Side-chain requirements for a nanobody directed against YddM

A site that mixes hydrophobic side chains with charged groups and exposed backbone poses a chemical problem: a binder must cover the apolar surface without leaving buried polar atoms unpartnered. The largely helical site examined here belongs to YddM, a putative helix-turn-helix transcriptional regulator from Enterobacterales. None of the nanobodies was made or assayed, and all structures and binding outcomes were computed.

Target sequence: MRQFKISHPGEIIARDLEDLGVSGRRFALNIGVTPATVSRFLAGKTALTPTLAIRIAAALGSTPEFWLRLQSA

Starting nanobody: EVQLVESGGGVVQPGGSLRLSCAASGFTLSRYIMYWYRQAAGIERELIASIFPGGSTFYVDSVKGRFTISRDNSENTMYLQMNSLRAEDTGLYYCTAFRNPNLFGPGGPGKEYWGQGTLVTVSS

Predicted structure:
């Protein structure tokens, strides 16, 4: 199944943000990282780092471990 | 009054199923990121599943394929369907609702709400 291809956590978050009309730039400003860093992450081009996971968890009300565990699956 | 109330916990044999409910009152569930956490005795609480306002769902590997999170907006309720239950799934299950007003725009009176938990016991 193609869907099938492995979903990077960034690609999943990007889809949900797009459906809600939240730009990658707005997300980057909220979590305190550069738009370039967020753009690569949301496109699935870079691995989730512990530092980025902490910032995402704070913005989304989750835990860094949750996002890191999604990536390792 | 803003509340999240979990229900549906109970005692079940390994391989069994349970459906947990998380009913919201005082706010509209659909604008919140919703999470399920669980906590076994003596262990840190772990986040196991989420459902985003856009409908995306995420699961940790230990429950993926066995648990399904869903939302019924007409009942303002989130569910966790738990199948193929195992002894290690025993614990207190909490639901949470989170909304970042700087990210998702205005709505709802608060940022984060927690339920009181519902107990799931998987034993033979």
């Amino acid at each position: 199944m193609r869907q099938f291809k492995i979903s990077h956590p960034g690609e999943i978050i990007a889809r949900d943000l797009e459906d809600l009309g939240v730009s990658g730039r707005r997300f980057a400003l909220n979590i305190g990282v550069t738009p370039a860093t967020v753009s690569r992450f949301l496109a699935g081009k870079t691995a989730l780092t512990p530092t980025l996971a902490i910032r995402i968890a704070a913005a989304l009300g989750s835990t860094p471990e949750f996002w890191l565990r999604l990536q390792s699956a | 009054e803003v509340q999240l109330v979990e229900s549906g916990g109970g005692v079940v044999q390994p391989g069994g199923s349970l459906r947990l409910s998380c009913a919201a009152s005082g706010f509209t569930l659909s604008r919140y990121i919703m999470y399920w956490y669980r906590q076994a005795a003596g262990i840190e609480r772990e986040l196991i599943a989420s459902i985003f306002p856009g409908g995306s769902t995420f699961y940790v590997d230990s429950v993926k394929g066995r648990f399904t999170i869903s939302r019924d907006n007409s009942e303002n309720t989130m569910y966790l369907q738990m199948n193929s239950l195992r002894a290690e799934d025993t614990g207190l299950y909490y639901c949470t609702a989170f909304r970042n007003p700087n990210l998702f725009g205005p709505g709802g009176p608060g940022k984060e709400y927690w339920g009181q938990g519902t107990l799931v016991t998987v034993s033979s």

Residues were numbered sequentially along each chain, without an antibody scheme. Each trial made replacements in the parent, the best nanobody up to that point, which changed only where stated.

The first trial, p.Phe58Ile, concerned a CDR2 ring that lay against target Ile12, Phe66, Trp67 and Leu70. The predicted interaction benefited, and the variant became the parent. Isoleucine reached the same residues, suggesting that a smaller, branched side chain fitted this hydrophobic patch more comfortably.

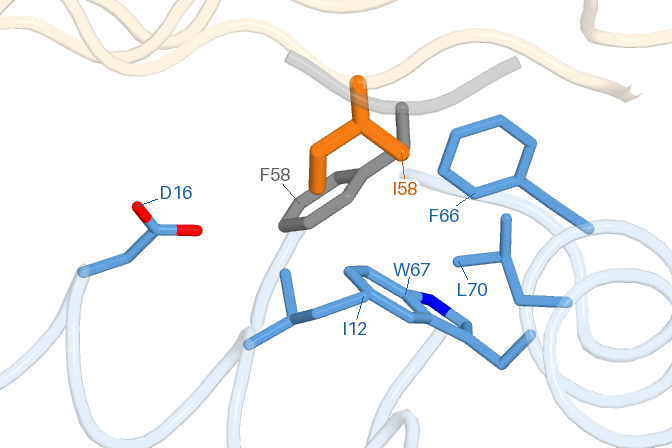
The p.Phe58Ile site, with the old side chain gray, the new one orange, and target residues including Ile12, Phe66 and Trp67 blue. In every panel, a dashed line is a polar contact in that particular model; the text goes by what most predictions agree on, which may be fewer bonds.

In CDR3, p.Asn100Ser replaced an amide that hydrogen-bonded to target Asn30 and the backbone of target Ala59. For modelled binding, this was highly detrimental. The variant could not be placed reliably, perhaps because serine was too short to reach those partners.

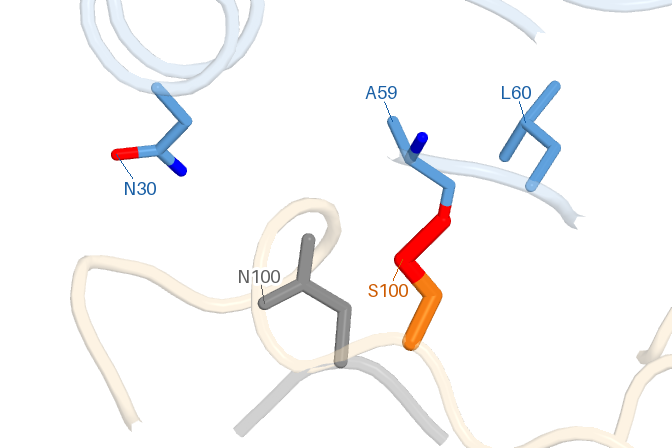
The p.Asn100Ser site beside target Asn30, Ala59 and Leu60.

The next trial combined p.Gly54Arg in CDR2 with p.Arg99Tyr in CDR3, where neither old residue touched the target consistently. The pair produced much tighter predicted binding, and both were carried forward. Arg54 packed against and hydrogen-bonded to target Asp19, which binder Phe52, Gly55 and Ser56 now also engaged. Tyr99 made no lasting contact, and the backbone of binder Leu103 lost a hydrogen bond to target Arg26. Gathering CDR2 around the aspartate was a plausible cause, although this trial did not separate the replacements.

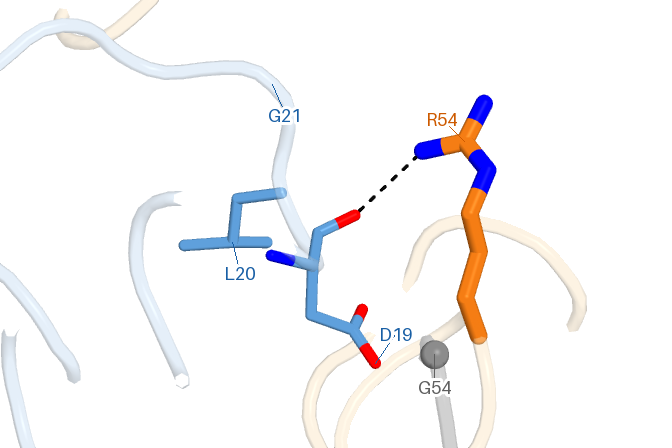
The p.Gly54Arg site beside target Asp19, Leu20 and Gly21.

Together, p.Arg54Tyr and p.Leu103Glu replaced the arginine at target Asp19 and a CDR3 leucine resting on target Val22 and Asn30. The computed verdict was severe impairment. No dependable binding mode emerged; a carboxylate on apolar surface may have been costly, but either replacement could have contributed.

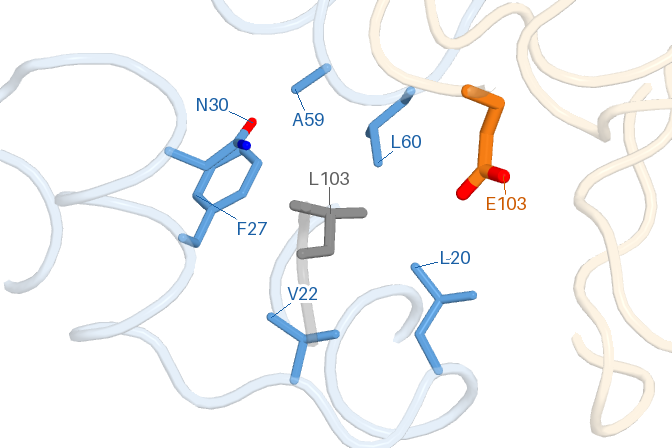
The p.Leu103Glu site, overlaid on the parent's pose, with target Val22, Phe27 and Asn30.

With p.Ile58Tyr, a ring returned where isoleucine had touched target Ile12, Phe66 and Trp67. The modelled interaction suffered. Tyrosine met target Phe66 and Leu70 but missed Ile12 and Trp67, while binder Tyr37 and Val60 left target Thr63 and Phe66, respectively. As with phenylalanine, aromatic bulk seemed less suited to this patch.

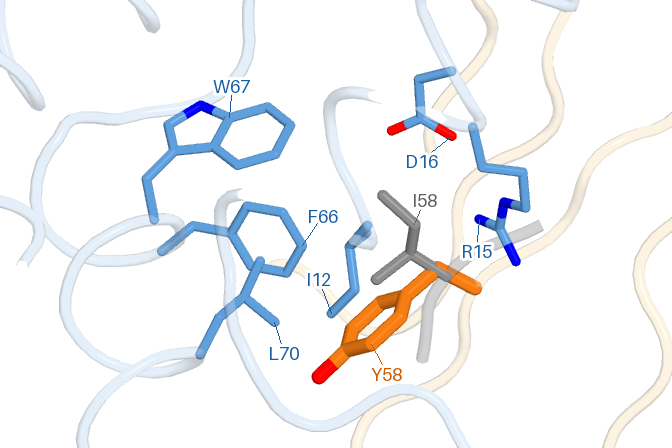
The p.Ile58Tyr site among target Ile12, Phe66, Trp67 and Leu70.

The replacement p.Asn100Ile removed the amide bonded to the backbone of target Ala59. It was predicted to be strongly detrimental. The complex had no reliable geometry, consistent with a need for a side-chain hydrogen bond that isoleucine cannot supply.

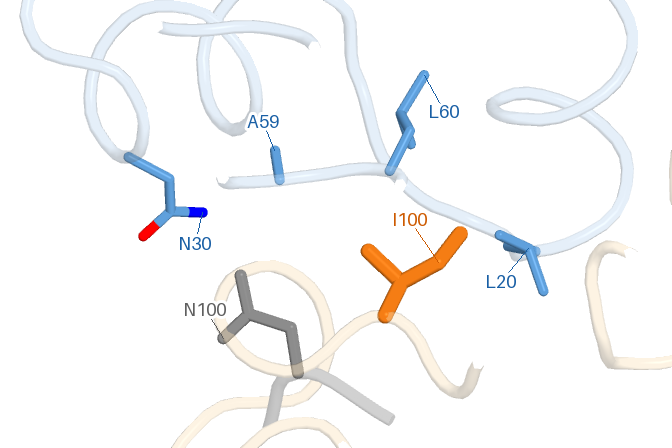
The p.Asn100Ile site near target Asn30, Ala59 and Leu60.

Next, p.Leu103Asp was applied alone to the leucine on target Val22 and Asn30. It produced much weaker expected binding. No convincing pose was found, and the likely penalty was the exchange of hydrophobic contact for a charge that prefers water.

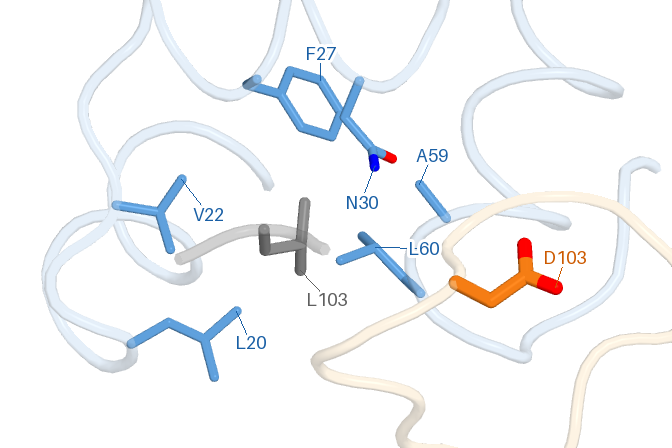
The p.Leu103Asp variant, overlaid on the parent's pose, with target Val22, Phe27 and Asn30.

In CDR2, p.Phe52Gly removed a ring lying across target Asp16, Asp19 and Leu20. The verdict for predicted binding was marked impairment. Glycine only grazed target Asp19, and binder Tyr37 parted from target Thr63. The ring had probably provided packing that backbone alone could not.

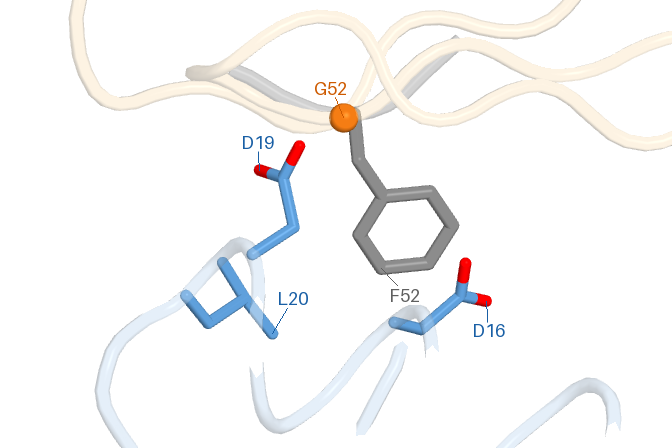
The p.Phe52Gly site facing target Asp16, Asp19 and Leu20.

The pair p.Pro53Leu and p.Ser56Arg altered a proline on target Leu20 and a serine hydrogen-bonded to target Asp19. The computed interaction suffered greatly. Leu53 kept target Leu20 and added Asp16, but Arg56 traded Asp19 for target Ile12 and approached target Arg15. Binder Phe52 also lost target Asp19 and Leu20. Charge repulsion or a reshaped loop might have been responsible, and neither replacement could be singled out.

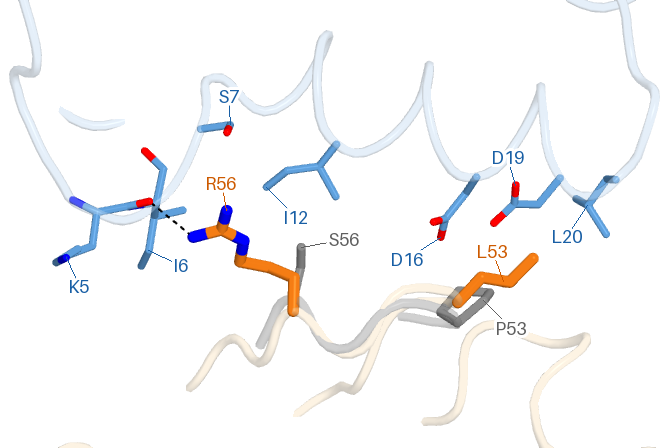
The p.Pro53Leu and p.Ser56Arg sites, with the parent overlaid on the new pose, near target Ile12, Asp16, Asp19 and Leu20.

In CDR1, p.Ile33Thr changed a side chain that contacted target Leu20 and Leu60. For modelled binding, it was very detrimental. The variant's placement was uncertain; threonine was presumably too small and polar to cover these leucines.

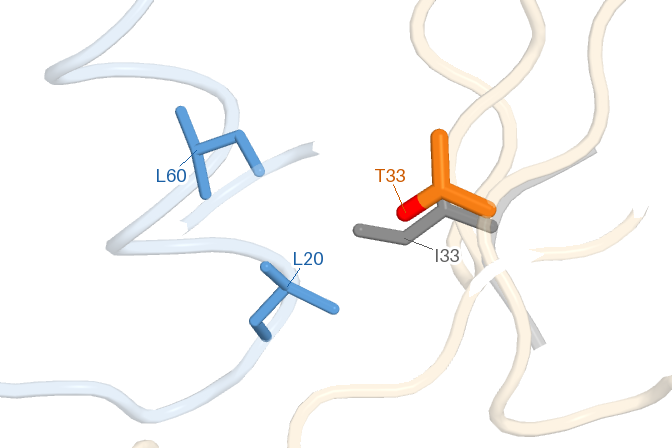
The p.Ile33Thr site beside target Leu20 and Leu60.

The replacement p.Asn100Phe put a ring where asparagine had bonded to the backbone of target Ala59. It produced far weaker predicted binding, with no trustworthy pose. Taken with serine and isoleucine, this suggested that the position needed both the reach and the polarity of the amide.

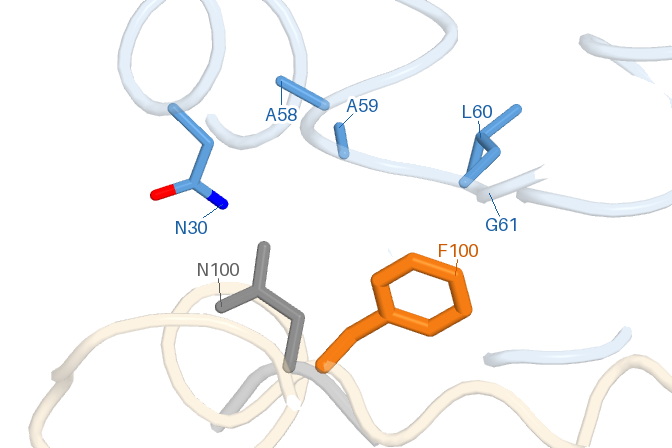
The p.Asn100Phe site near target Asn30, Ala58 and Ala59.

Another trial joined p.Pro53Ile to p.Arg54Gly, at residues that contacted target Leu20 and Asp19, respectively. The computed verdict was substantial impairment. The nanobody shifted, with backbone hydrogen bonds from Ile53 to target Asp16 and from Gly54 to target Arg15 and Asp16. Binder Phe52 gained target Ile12, Phe66 and Trp67, while binder Ile33, Tyr35 and Tyr37 lost packing. The new contacts apparently did not compensate, although the share of each replacement was unresolved.

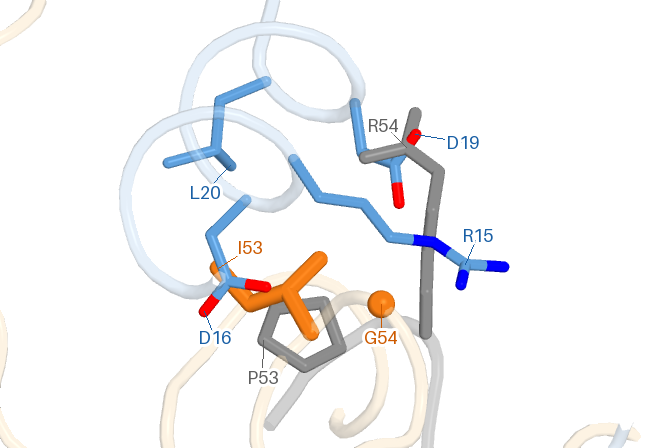
The p.Pro53Ile and p.Arg54Gly sites, with the parent overlaid on the new pose, near target Arg15, Asp16, Asp19 and Leu20.

Alone, p.Arg54Ala shortened the residue that packed against and hydrogen-bonded to target Asp19. The predicted interaction suffered heavily. Alanine still touched the aspartate but formed no hydrogen bond, and binder Phe52 exchanged that residue for target Leu60 and Trp67. A long, positive side chain thus appeared to help hold CDR2 at this acidic surface.

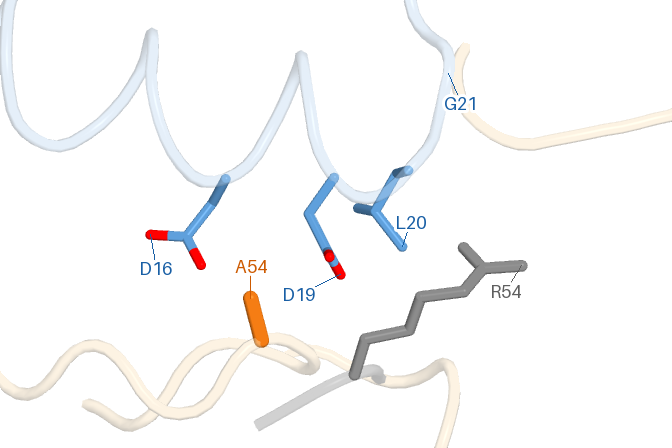
The p.Arg54Ala site beside target Asp16, Asp19 and Leu20.

The combination of p.Ser56Thr and p.Leu103Asp changed the serine bonded to target Asp19 and the leucine on target Val22 and Asn30. It was severely detrimental to expected binding and gave no credible pose. Because p.Leu103Asp had done the same alone, the effect of threonine remained unknown.

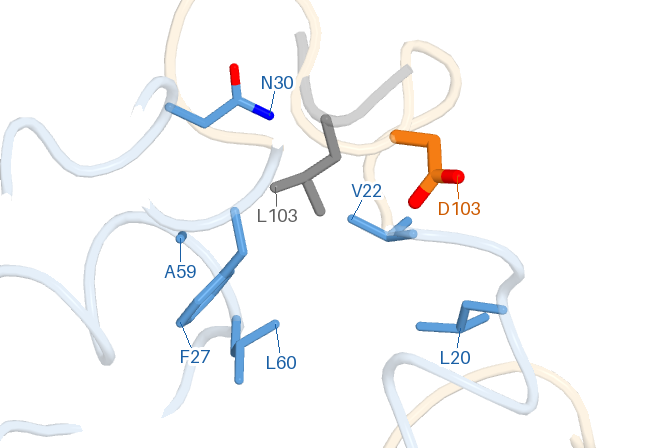
The p.Leu103Asp site among target Val22, Phe27 and Asn30.

In CDR3, p.Glu112Arg reversed the charge of a residue that only brushed target Gly61. It produced tighter modelled binding and was kept in the parent. Arginine lay against that glycine and hydrogen-bonded to its backbone, while binder Leu103 gained target Phe27. The likely advantage was that arginine, unlike glutamate, can donate a hydrogen bond to an exposed carbonyl.

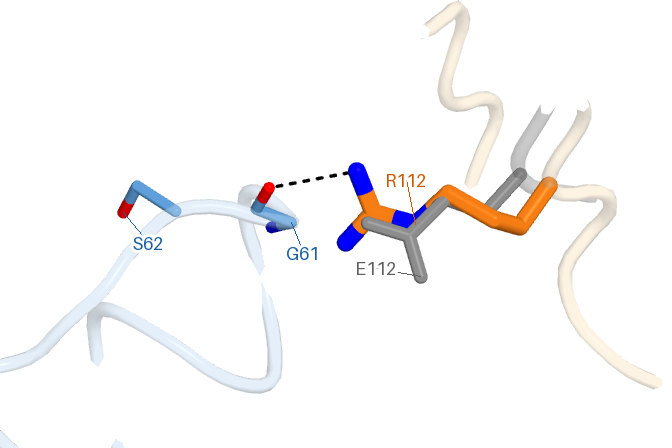
The p.Glu112Arg site beside target Gly61 and Ser62.

The replacement p.Phe98Ile removed a CDR3 ring spread over target Ala59, Leu60 and Gly61. The predicted verdict was pronounced impairment. No pose could be assigned with confidence, possibly because a branched side chain could not cover this stretch as a flat ring did.

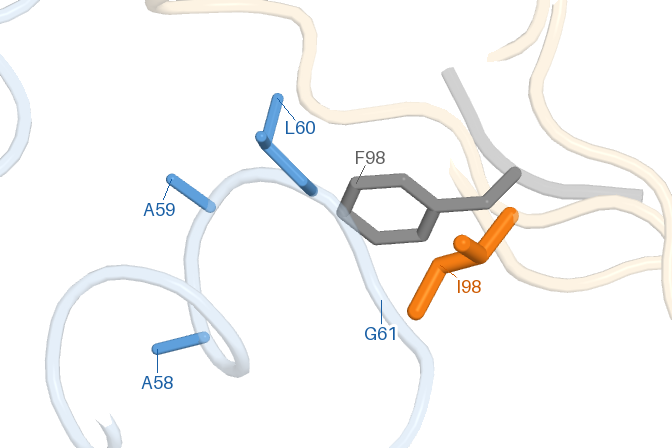
The p.Phe98Ile site facing target Ala59, Leu60 and Gly61.

With p.Phe52Asp, a carboxylate replaced the ring on target Asp16, Asp19 and Leu20. The modelled interaction suffered badly, and its geometry became uncertain. Loss of packing, as with glycine, was probably compounded by repulsion from the target's aspartates.

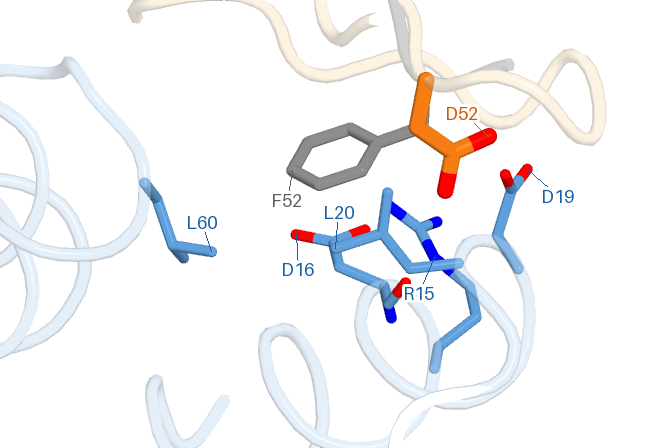
The p.Phe52Asp variant, overlaid on the parent's pose, with target Asp16, Asp19 and Leu20.

The replacement p.Phe98Tyr added a hydroxyl to the ring over target Ala59, Leu60 and Gly61. For predicted binding it was roughly neutral, and it was not retained. Tyrosine kept target Leu60 and Gly61 and hydrogen-bonded to the backbone of target Ala58, but no longer touched Ala59. The ring seemed to matter more than the added bond.

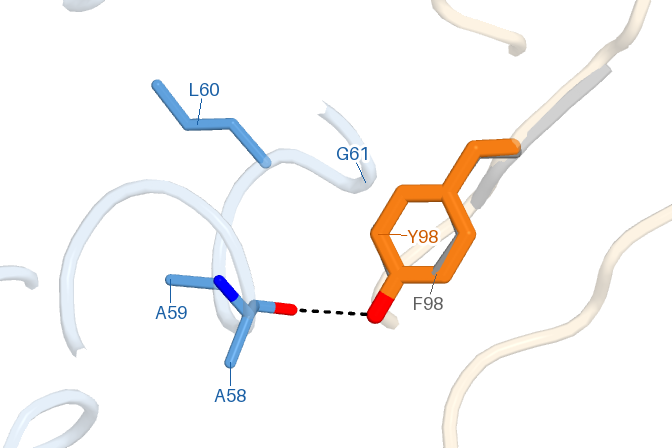
The p.Phe98Tyr site facing target Ala58, Ala59, Leu60 and Gly61.

On its own, p.Arg54Tyr replaced the arginine that lay against target Asp19 and bonded to it through the binder backbone. It produced weaker computed binding. Tyrosine preserved both interactions, so the contacts did not explain the decline; loss of positive charge near the aspartate was one possibility.

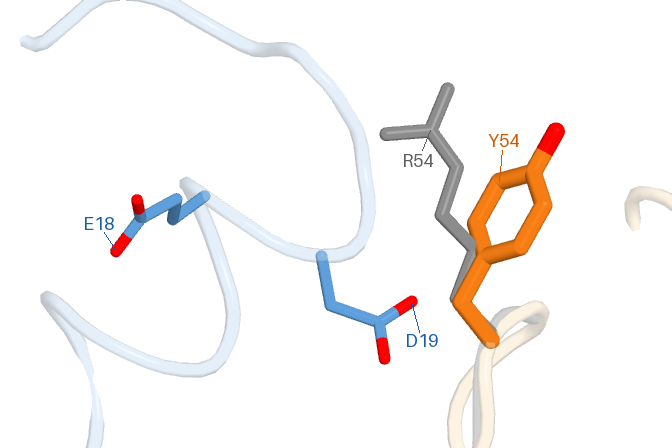
The p.Arg54Tyr site beside target Glu18 and Asp19.

The best design overall carried p.Gly54Arg, p.Phe58Ile, p.Arg99Tyr and p.Glu112Arg. Its interface was modelled with confidence, and it was predicted to bind far better than the starting nanobody.

Final nanobody: EVQLVESGGGVVQPGGSLRLSCAASGFTLSRYIMYWYRQAAGIERELIASIFPRGSTIYVDSVKGRFTISRDNSENTMYLQMNSLRAEDTGLYYCTAFYNPNLFGPGGPGKRYWGQGTLVTVSS

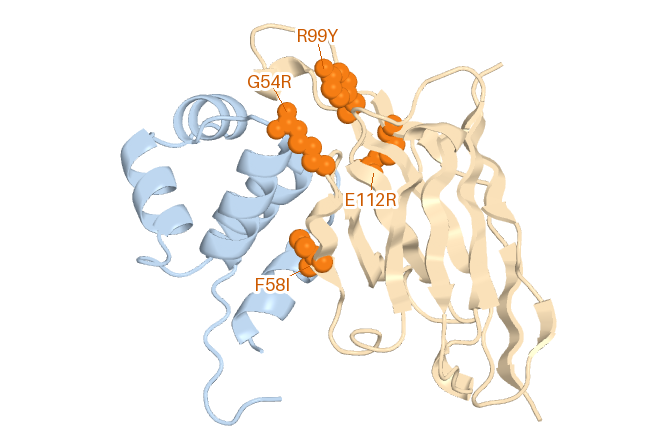
The whole final complex, with the target pale blue, the binder pale orange, and side chains that differ from the start as orange spheres.

Taken together, the predictions favored a CDR2 gathered around target Asp19, with an aromatic ring at binder position 52 and arginine at 54. Binder Pro53 and Ser56 accompanied this arrangement but, like position 99, were never varied alone. Aliphatic side chains were preferred on the apolar patches: binder Ile58 on target Ile12, Phe66, Trp67 and Leu70, binder Ile33 on target Leu20 and Leu60, and binder Leu103 on target Val22 and Phe27. Along target Ala59 to Gly61, the favored binder residues were phenylalanine or tyrosine at 98, asparagine at 100 and arginine at 112, the latter two bonding to the target backbone. The predictions disfavored acidic residues at binder positions 52 and 103, loss of the rings at 52 and 98, aromatic bulk at 58, threonine at 33, and every alternative tried for Arg54 or Asn100.